A nanobody against the ribosomal processing protease Prp

The binder covers a patch of β-strands and adjoining loops on the ribosomal processing cysteine protease Prp from Thermotogales, including the C-terminal tail of the sequence shown. Nothing here is measured: the structures and binding outcomes are all computed predictions.

Target: MIKVTFHKMGDKYIGFDVEGHADFEDGVDRVCTAVSVLTTHTVKSITEKFKNMGSYEKRKGFLIFRVKEIDDERSNDFIGALFDSLKDLENRFPSSIHVEVMDDGT

Starting nanobody: DVQLQASGGGSVQAGGSLRLSCVASQNIDDFYLLGWYRQVPGSQRERVALIFGKRIDYAGSVEGRFTISRDNAKNSIYLQMNNLKPEDSAVYYCRARGRDNYWGQGTQVTVSS

Backbone model:
């Protein structure tokens, strides 16, 4: 199961974590591939086009991304769009992916 | 590993002032959230004042009386507490969050009437 945690402060997205036992190197997992492509696209857009990287770490089965500037509307919209897409994926494959939200202010 | 050292608590009469300090073991620019929380025994820890990005957020009960600030050169955050009330009595904890989440050990504030 892949677990995706979106981090927020109020209505602003700060970033997200991806955790799971998906192994793209051993074969094709369509849910894992979709999560990897969508998250990589989002990170590249924010870091390369919007220049808004705070921290980024990616290892096998593990990804953490945080924006540097939480008030950047473009970055916030891109993370929100990622959230919507991963919620749709969760609805289709509830045993393969779980999406949750954490309020970092609490 | 990041260490946060909170200090500046103490006893004061109502209407008095205190300034809390929290020193981090590394550059506080590494954190997207810095803040102060407080906890009364038997209750959940509650937000007091936060710095996140370019924004500052205060709990309604302290707005206008408390001011959070930072000094990057000293790797420190502060909480200036004015016009203290007995209901402000609590253990105050500083927090820094970036990739990971870190808490200070707490400093006791006691306000007597």
């Amino acid at each position: 199961m892949i677990k995706v945690t979106f981090h927020k402060m109020g209505d602003k997205y700060i970033g997200f974590d991806v955790e799971g036992h998906a192994d793209f190197e051993d074969g094709v997992d369509r849910v894992c591939t979709a999560v990897s492509v969508l998250t990589t696209h989002t990170v590249k857009s924010i870091t390369e086009k919007f220049k808004n990287m705070g921290s980024y770490e990616k290892r096998k089965g593990f990804l953490i991304f945080r924006v540097k500037e939480i008030d950047d509307e473009r970055s916030n919209d891109f993370i929100g769009a990622l959230f919507d897409s991963l919620k749709d994926l969760e609805n289709r494959f509830p045993s393969s992916i779980h999406v949750e939200v954490m309020d970092d202010g609490t | 590993d990041v260490q946060l050292q909170a200090s500046g608590g103490g006893s004061v009469q109502a209407g008095g002032s205190l300034r809390l300090s929290c020193v981090a073991s590394q550059n506080i620019d590494d954190f997207y959230l810095l803040g102060w929380y407080r906890q009364v025994p038997g209750s959940q820890r509650e937000r007091v004042a936060l710095i996140f990005g370019k924004r500052i957020d205060y709990a309604g009960s302290v707005e206008g009386r408390f001011t959070i600030s930072r000094d990057n050169a000293k790797n420190s955050i502060y909480l200036q507490m004015n016009n203290l009330k007995p209901e402000d009595s609590a253990v105050y904890y500083c927090r820094a969050r970036g990739r990971d989440n870190y808490w200070g050990q707490g400093t006791q504030v006691t306000v007597s009437s």

Residues are numbered sequentially along each chain, without an antibody scheme. Every substitution is in the binder, and each mutant is built on and compared with the baseline, the best design so far.

1. Does R95N/R97N, written here as R95->N/R97->N, improve binding? Result: No, the prediction is a large regression. In the binder's CDR3, R95 hydrogen-bonds to the backbone of target D104 and T106, while R97 forms a salt bridge with D104. The mutant cannot be placed reliably, perhaps because two short, neutral asparagines offer the acidic tail too little.

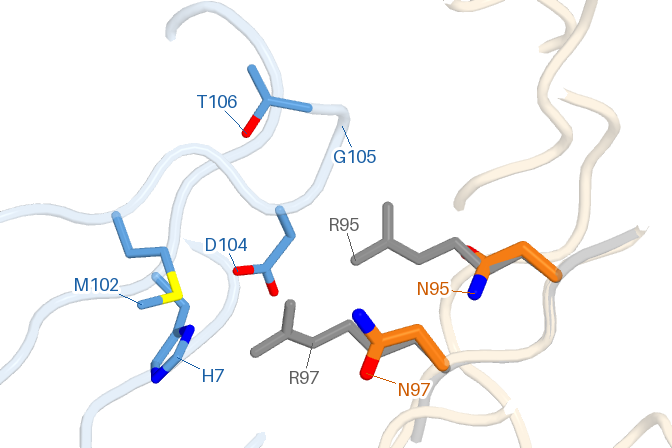
R95->N/R97->N is overlaid on the earlier pose near target D104, G105 and T106, with old side chains gray, new ones orange and target residues blue. Each close-up shows one of several predicted models, with close polar atoms joined by dashes; the description keeps to bonds found in a majority of the models.

2. Which binds more tightly, F52->H/R95->I or the baseline? Result: The baseline is predicted to. F52 in CDR2 rests against target M9 and I70, a greasy spot that may suit histidine less well. Isoleucine at 95 cannot make arginine's side-chain hydrogen bonds. The mutant's pose is uncertain, and either change could be responsible.

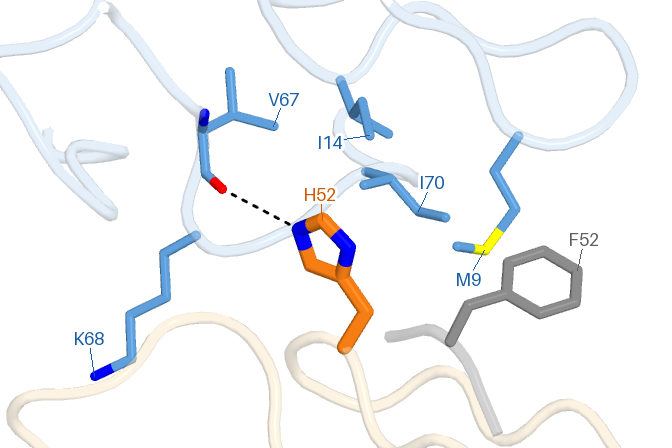
F52->H is shown with target M9, I14 and I70.

3. Is the binder improved by G53->N/R95->T? Result: It appears not; predicted binding is about the same. G53 in CDR2 only grazes target I70, whereas N53 hydrogen-bonds to the backbone of target K68. T95 loses hold of the tail, but the pose shifts and framework Y37 trades its hydrogen bond to target G105 for one to T106. Gains may offset losses, so R95 is not indispensable. The baseline stays.

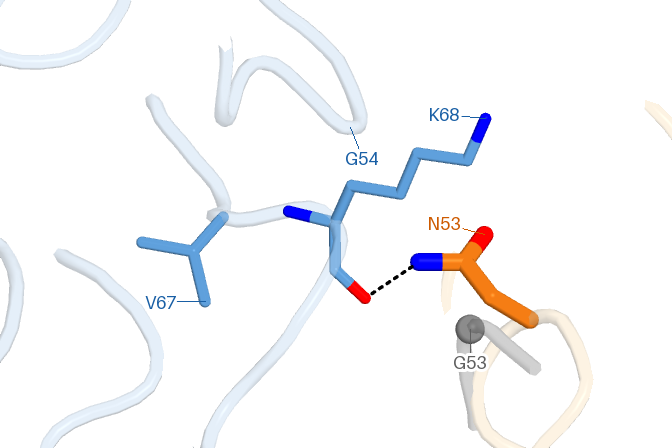
G53->N is shown near target V67 and K68, with the old binder laid onto the new pose.

4. Does R55->T/D57->E weaken or strengthen association? Result: It strengthens it greatly in the model. R55 in CDR2 has a salt bridge with target D71 but also crowds the positive target K12. The small, neutral T55 gives up both and just brushes K12. Position 57 has no lasting contact before or after. Relief of repulsion is a plausible reason, though neither change is tested alone. Both enter the baseline.

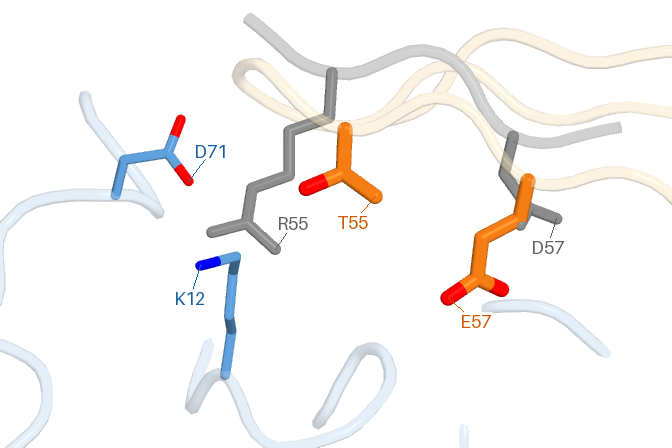
R55->T/D57->E is shown with target K12 and D71.

5. Is Y32->H/G53->F an improvement? Result: No, modelled binding is far worse. Y32 in CDR1 lies against target I14 and I70 and hydrogen-bonds to D104. Histidine is shorter and less hydrophobic, and phenylalanine at 53 may crowd the target loop around I70 and D71. No dependable pose emerges to distinguish these explanations.

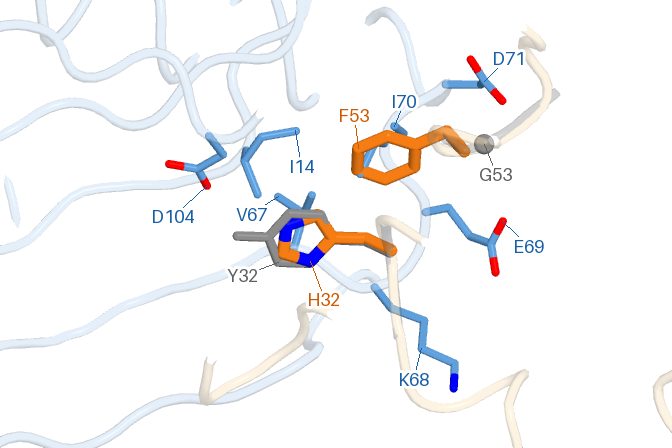
Y32->H/G53->F is overlaid on the earlier pose near target I14, I70, D71 and D104.

6. Between Y32->E/F52->R and the baseline, which holds the target better? Result: The baseline, by a wide predicted margin. Both original rings touch hydrophobic target side chains, Y32 at I14 and I70, and F52 at M9 and I70. Charges are probably costly there, and E32 would also face the acidic D104. The model finds no settled arrangement.

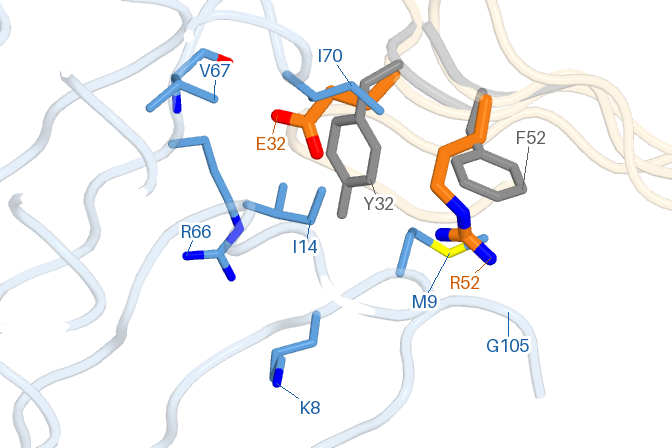
Y32->E/F52->R is overlaid on the earlier pose near target M9, I14 and I70.

7. Does R95->K/R97->Q help? Result: It appears not; predicted binding worsens sharply. Lysine keeps the charge at 95 but lacks arginine's broad hydrogen-bonding group, and glutamine at 97 cannot form the salt bridge with target D104. The pose becomes unreliable, possibly because both links to the tail weaken together.

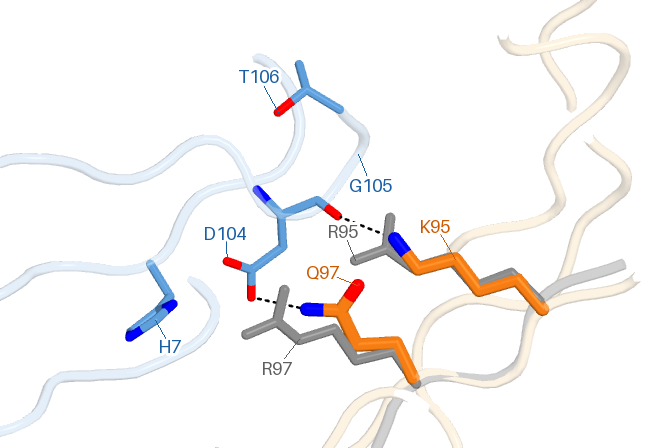
R95->K/R97->Q is shown with target D104, G105 and T106.

8. Is association weaker or stronger with F52->Y/R97->K? Result: It is predicted to be stronger. Y52 keeps the phenylalanine's contacts with target M9 and I70. K97 still touches target D104, without the salt bridge, but no longer sits close to the positive target R66. Easing that repulsion may explain the gain, although the tyrosine could also contribute. Both are carried forward.

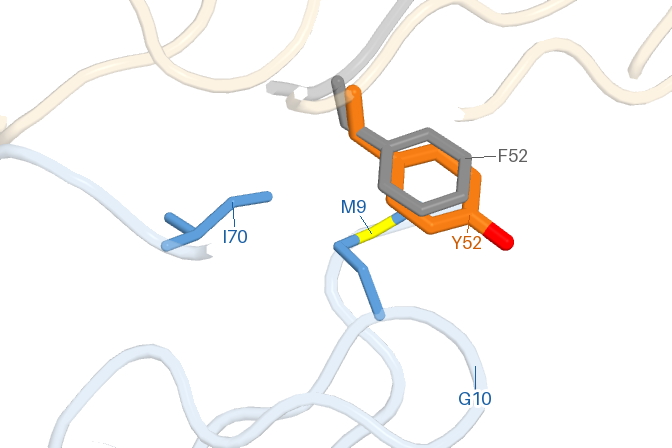
F52->Y is shown with target M9, G10 and I70.

9. Does Y32->P/Y52->I improve on the baseline? Result: No, it is a large computed setback. Proline removes the ring and hydroxyl that engage target I14, I70 and D104, and may distort CDR1. Isoleucine keeps position 52 hydrophobic for target M9 and I70, making proline the likelier culprit, but the mutant has no trustworthy pose.

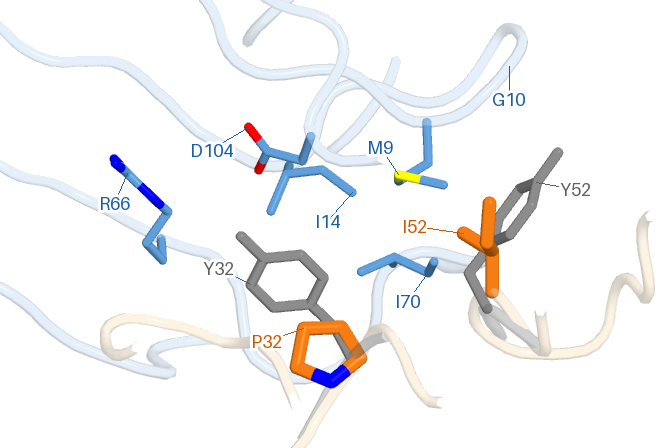
Y32->P/Y52->I is overlaid on the earlier pose near target M9, I14, I70 and D104.

10. Which is the tighter binder, T55->R/R99->Y or the baseline? Result: The prediction favors the baseline. R55 regains its salt bridge with target D71, along with its unfavorable closeness to K12. In CDR3, Y99 lies against target I64 but forfeits the arginine's salt bridge with target E57 and contact with S55. Either trade could account for the decline.

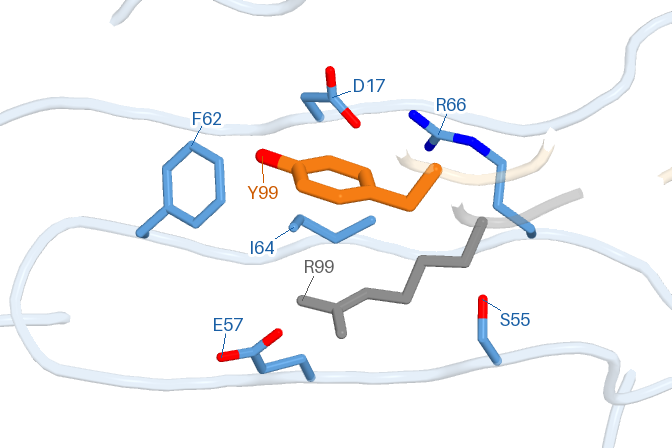
R99->Y is shown with target S55, E57, F62 and I64.

11. Does the binder benefit from Y52->I/K54->Y? Result: It appears not; predicted binding hardly changes. The pose shifts, and I52 reaches target I14 as well as M9 and I70. In CDR2, position 54 exchanges its backbone hydrogen bond to target D71 for one to the backbone of K68. Framework R47 takes over from L33 at target M9, while R95 loses its bond to T106. These exchanges seem to cancel, and neither substitution is kept.

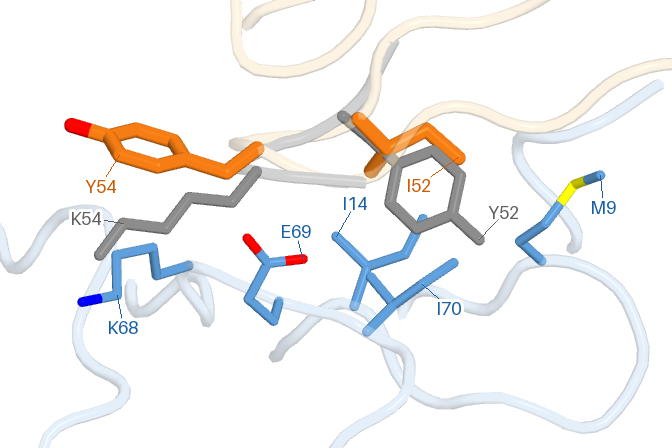
Y52->I/K54->Y is shown near target M9, I14, K68 and I70, with the old binder laid onto the new pose.

12. Does T55->D/K97->H loosen or tighten the association? Result: It loosens it markedly, by prediction. T55 only skims target K12, and an aspartate might attract that lysine but be repelled by nearby D71. Histidine is shorter than K97 and mostly neutral, so probably a poorer partner for target D104. With the pose unresolved, both explanations are tentative.

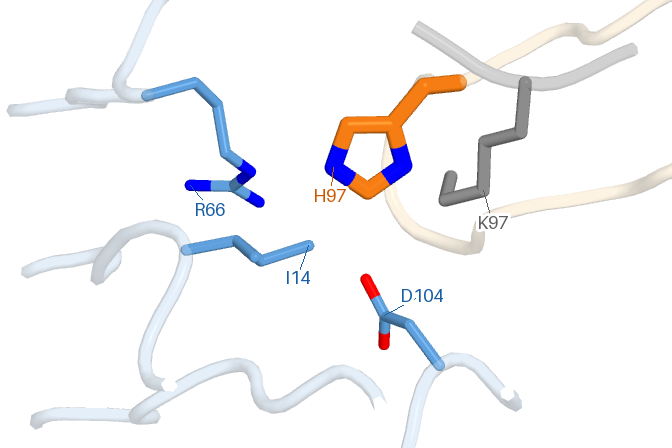
K97->H is shown with target I14, R66 and D104.

13. Does L50->V/G53->L represent an improvement? Result: No, expected binding falls steeply. These CDR2 positions make only glancing contacts, L50 with target M9 and G105, and G53 with I70 and D71, which do little to explain the loss of a credible pose. Like phenylalanine earlier, leucine at 53 may be too bulky and nonpolar beside the target loop.

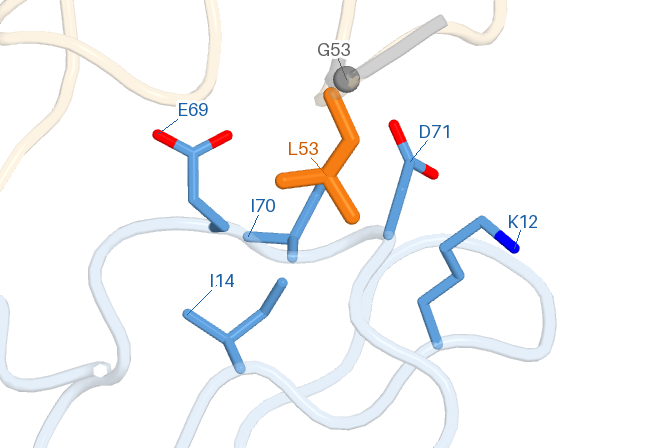
G53->L is overlaid on the earlier pose near target E69, I70 and D71.

14. Which binds better, Y52->I/G53->N or the baseline? Result: The mutant does, in the model. I52 again spans target M9, I14 and I70 in a shifted pose. N53 hydrogen-bonds to the backbone of target V67 and lies against K68. Binder K54 leaves target D71, while Y32 gains contact with target R66, L33 with D104 and R47 with M9. Each substitution has appeared in an unimproved mutant with another partner, so the combination may be what matters. Both join the baseline.

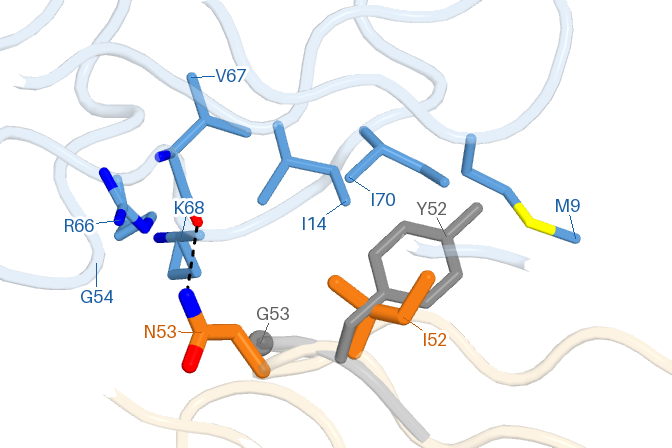
Y52->I/G53->N is shown near target M9, I14, V67, K68 and I70, with the old binder laid onto the new pose.

15. Is the binder improved by Y32->F/L50->G? Result: It appears not; computed binding is much worse. Phenylalanine keeps the ring that meets target I14 and R66 but lacks the hydroxyl that bonds to D104. Glycine removes the side chain of L50, which now rests against target M9. The mutant's placement is doubtful, and the hydroxyl alone cannot be blamed.

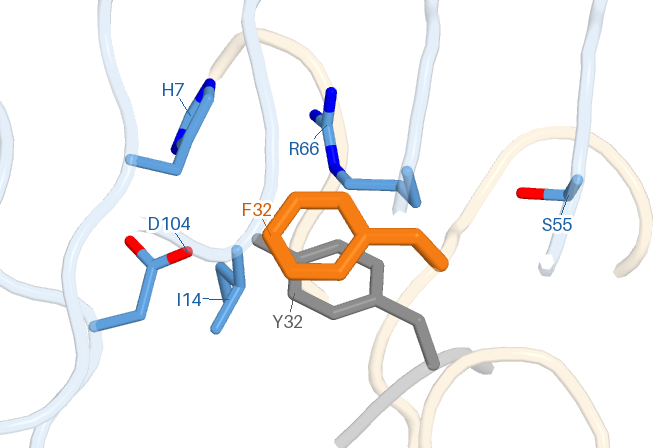
Y32->F is shown with target I14, R66 and D104.

16. Does T55->R/K97->R weaken or strengthen binding? Result: It is predicted to weaken it greatly. In the shifted pose, T55 hydrogen-bonds to target E69 and the backbone of I70, a close fit that arginine probably cannot reproduce. At 97, arginine may bring back the repulsion from target R66. Although both are starting residues, no convincing pose is found.

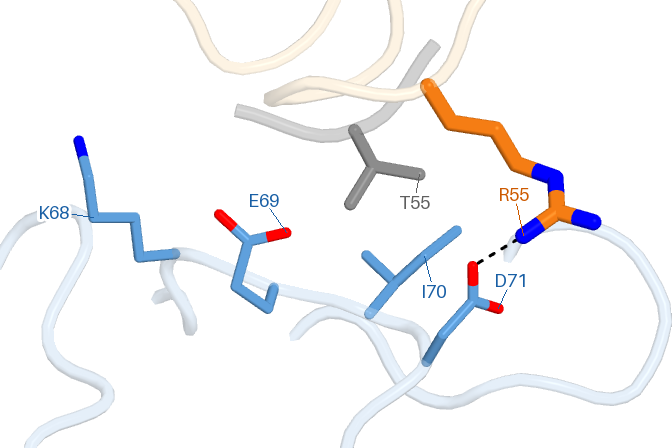
T55->R is shown with target K68, E69, I70 and D71.

The best design overall is mutant 14, which carries F52->I/G53->N/R55->T/D57->E/R97->K relative to the start. It has a confidently modelled interface and far better predicted binding.

Final nanobody: DVQLQASGGGSVQAGGSLRLSCVASQNIDDFYLLGWYRQVPGSQRERVALIINKTIEYAGSVEGRFTISRDNAKNSIYLQMNNLKPEDSAVYYCRAKGRDNYWGQGTQVTVSS

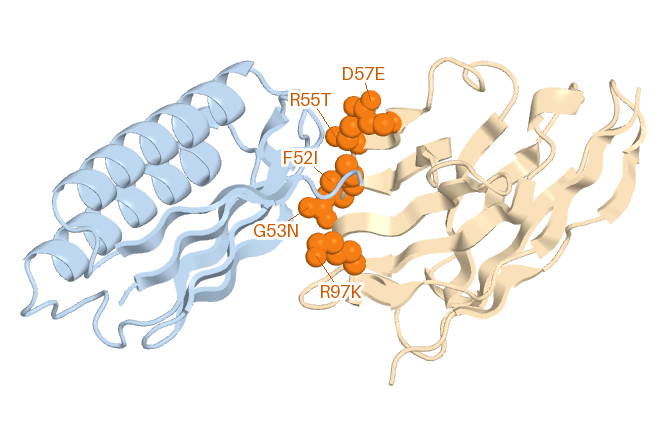
The final complex is shown with the target pale blue, the binder pale orange and the side chains that differ from the start as orange spheres.

What does this target want from a binder? The predictions favor hydrophobic cover for target M9, I14 and I70, supplied by binder L50, I52 and Y32. Tyrosine at 32 also bonds to target D104, and every mutant replacing it fares far worse, though always alongside a second change. Along target V67 to I70, the models favor compact polar side chains, N53 and T55, that can bond to the backbone. Binder E57 ends up in a salt bridge with target K12. The tail is held by binder Y37, R95 and K97, while R99 lies against target F62 and I64.

The predictions argue against charge at 32 and 52, bulky hydrophobic residues at 53, and changes that give up the long basic side chains at 95 and 97 together. They also discourage arginine at 55 and 97, where a salt bridge can come at the price of a nearby positive charge on the target.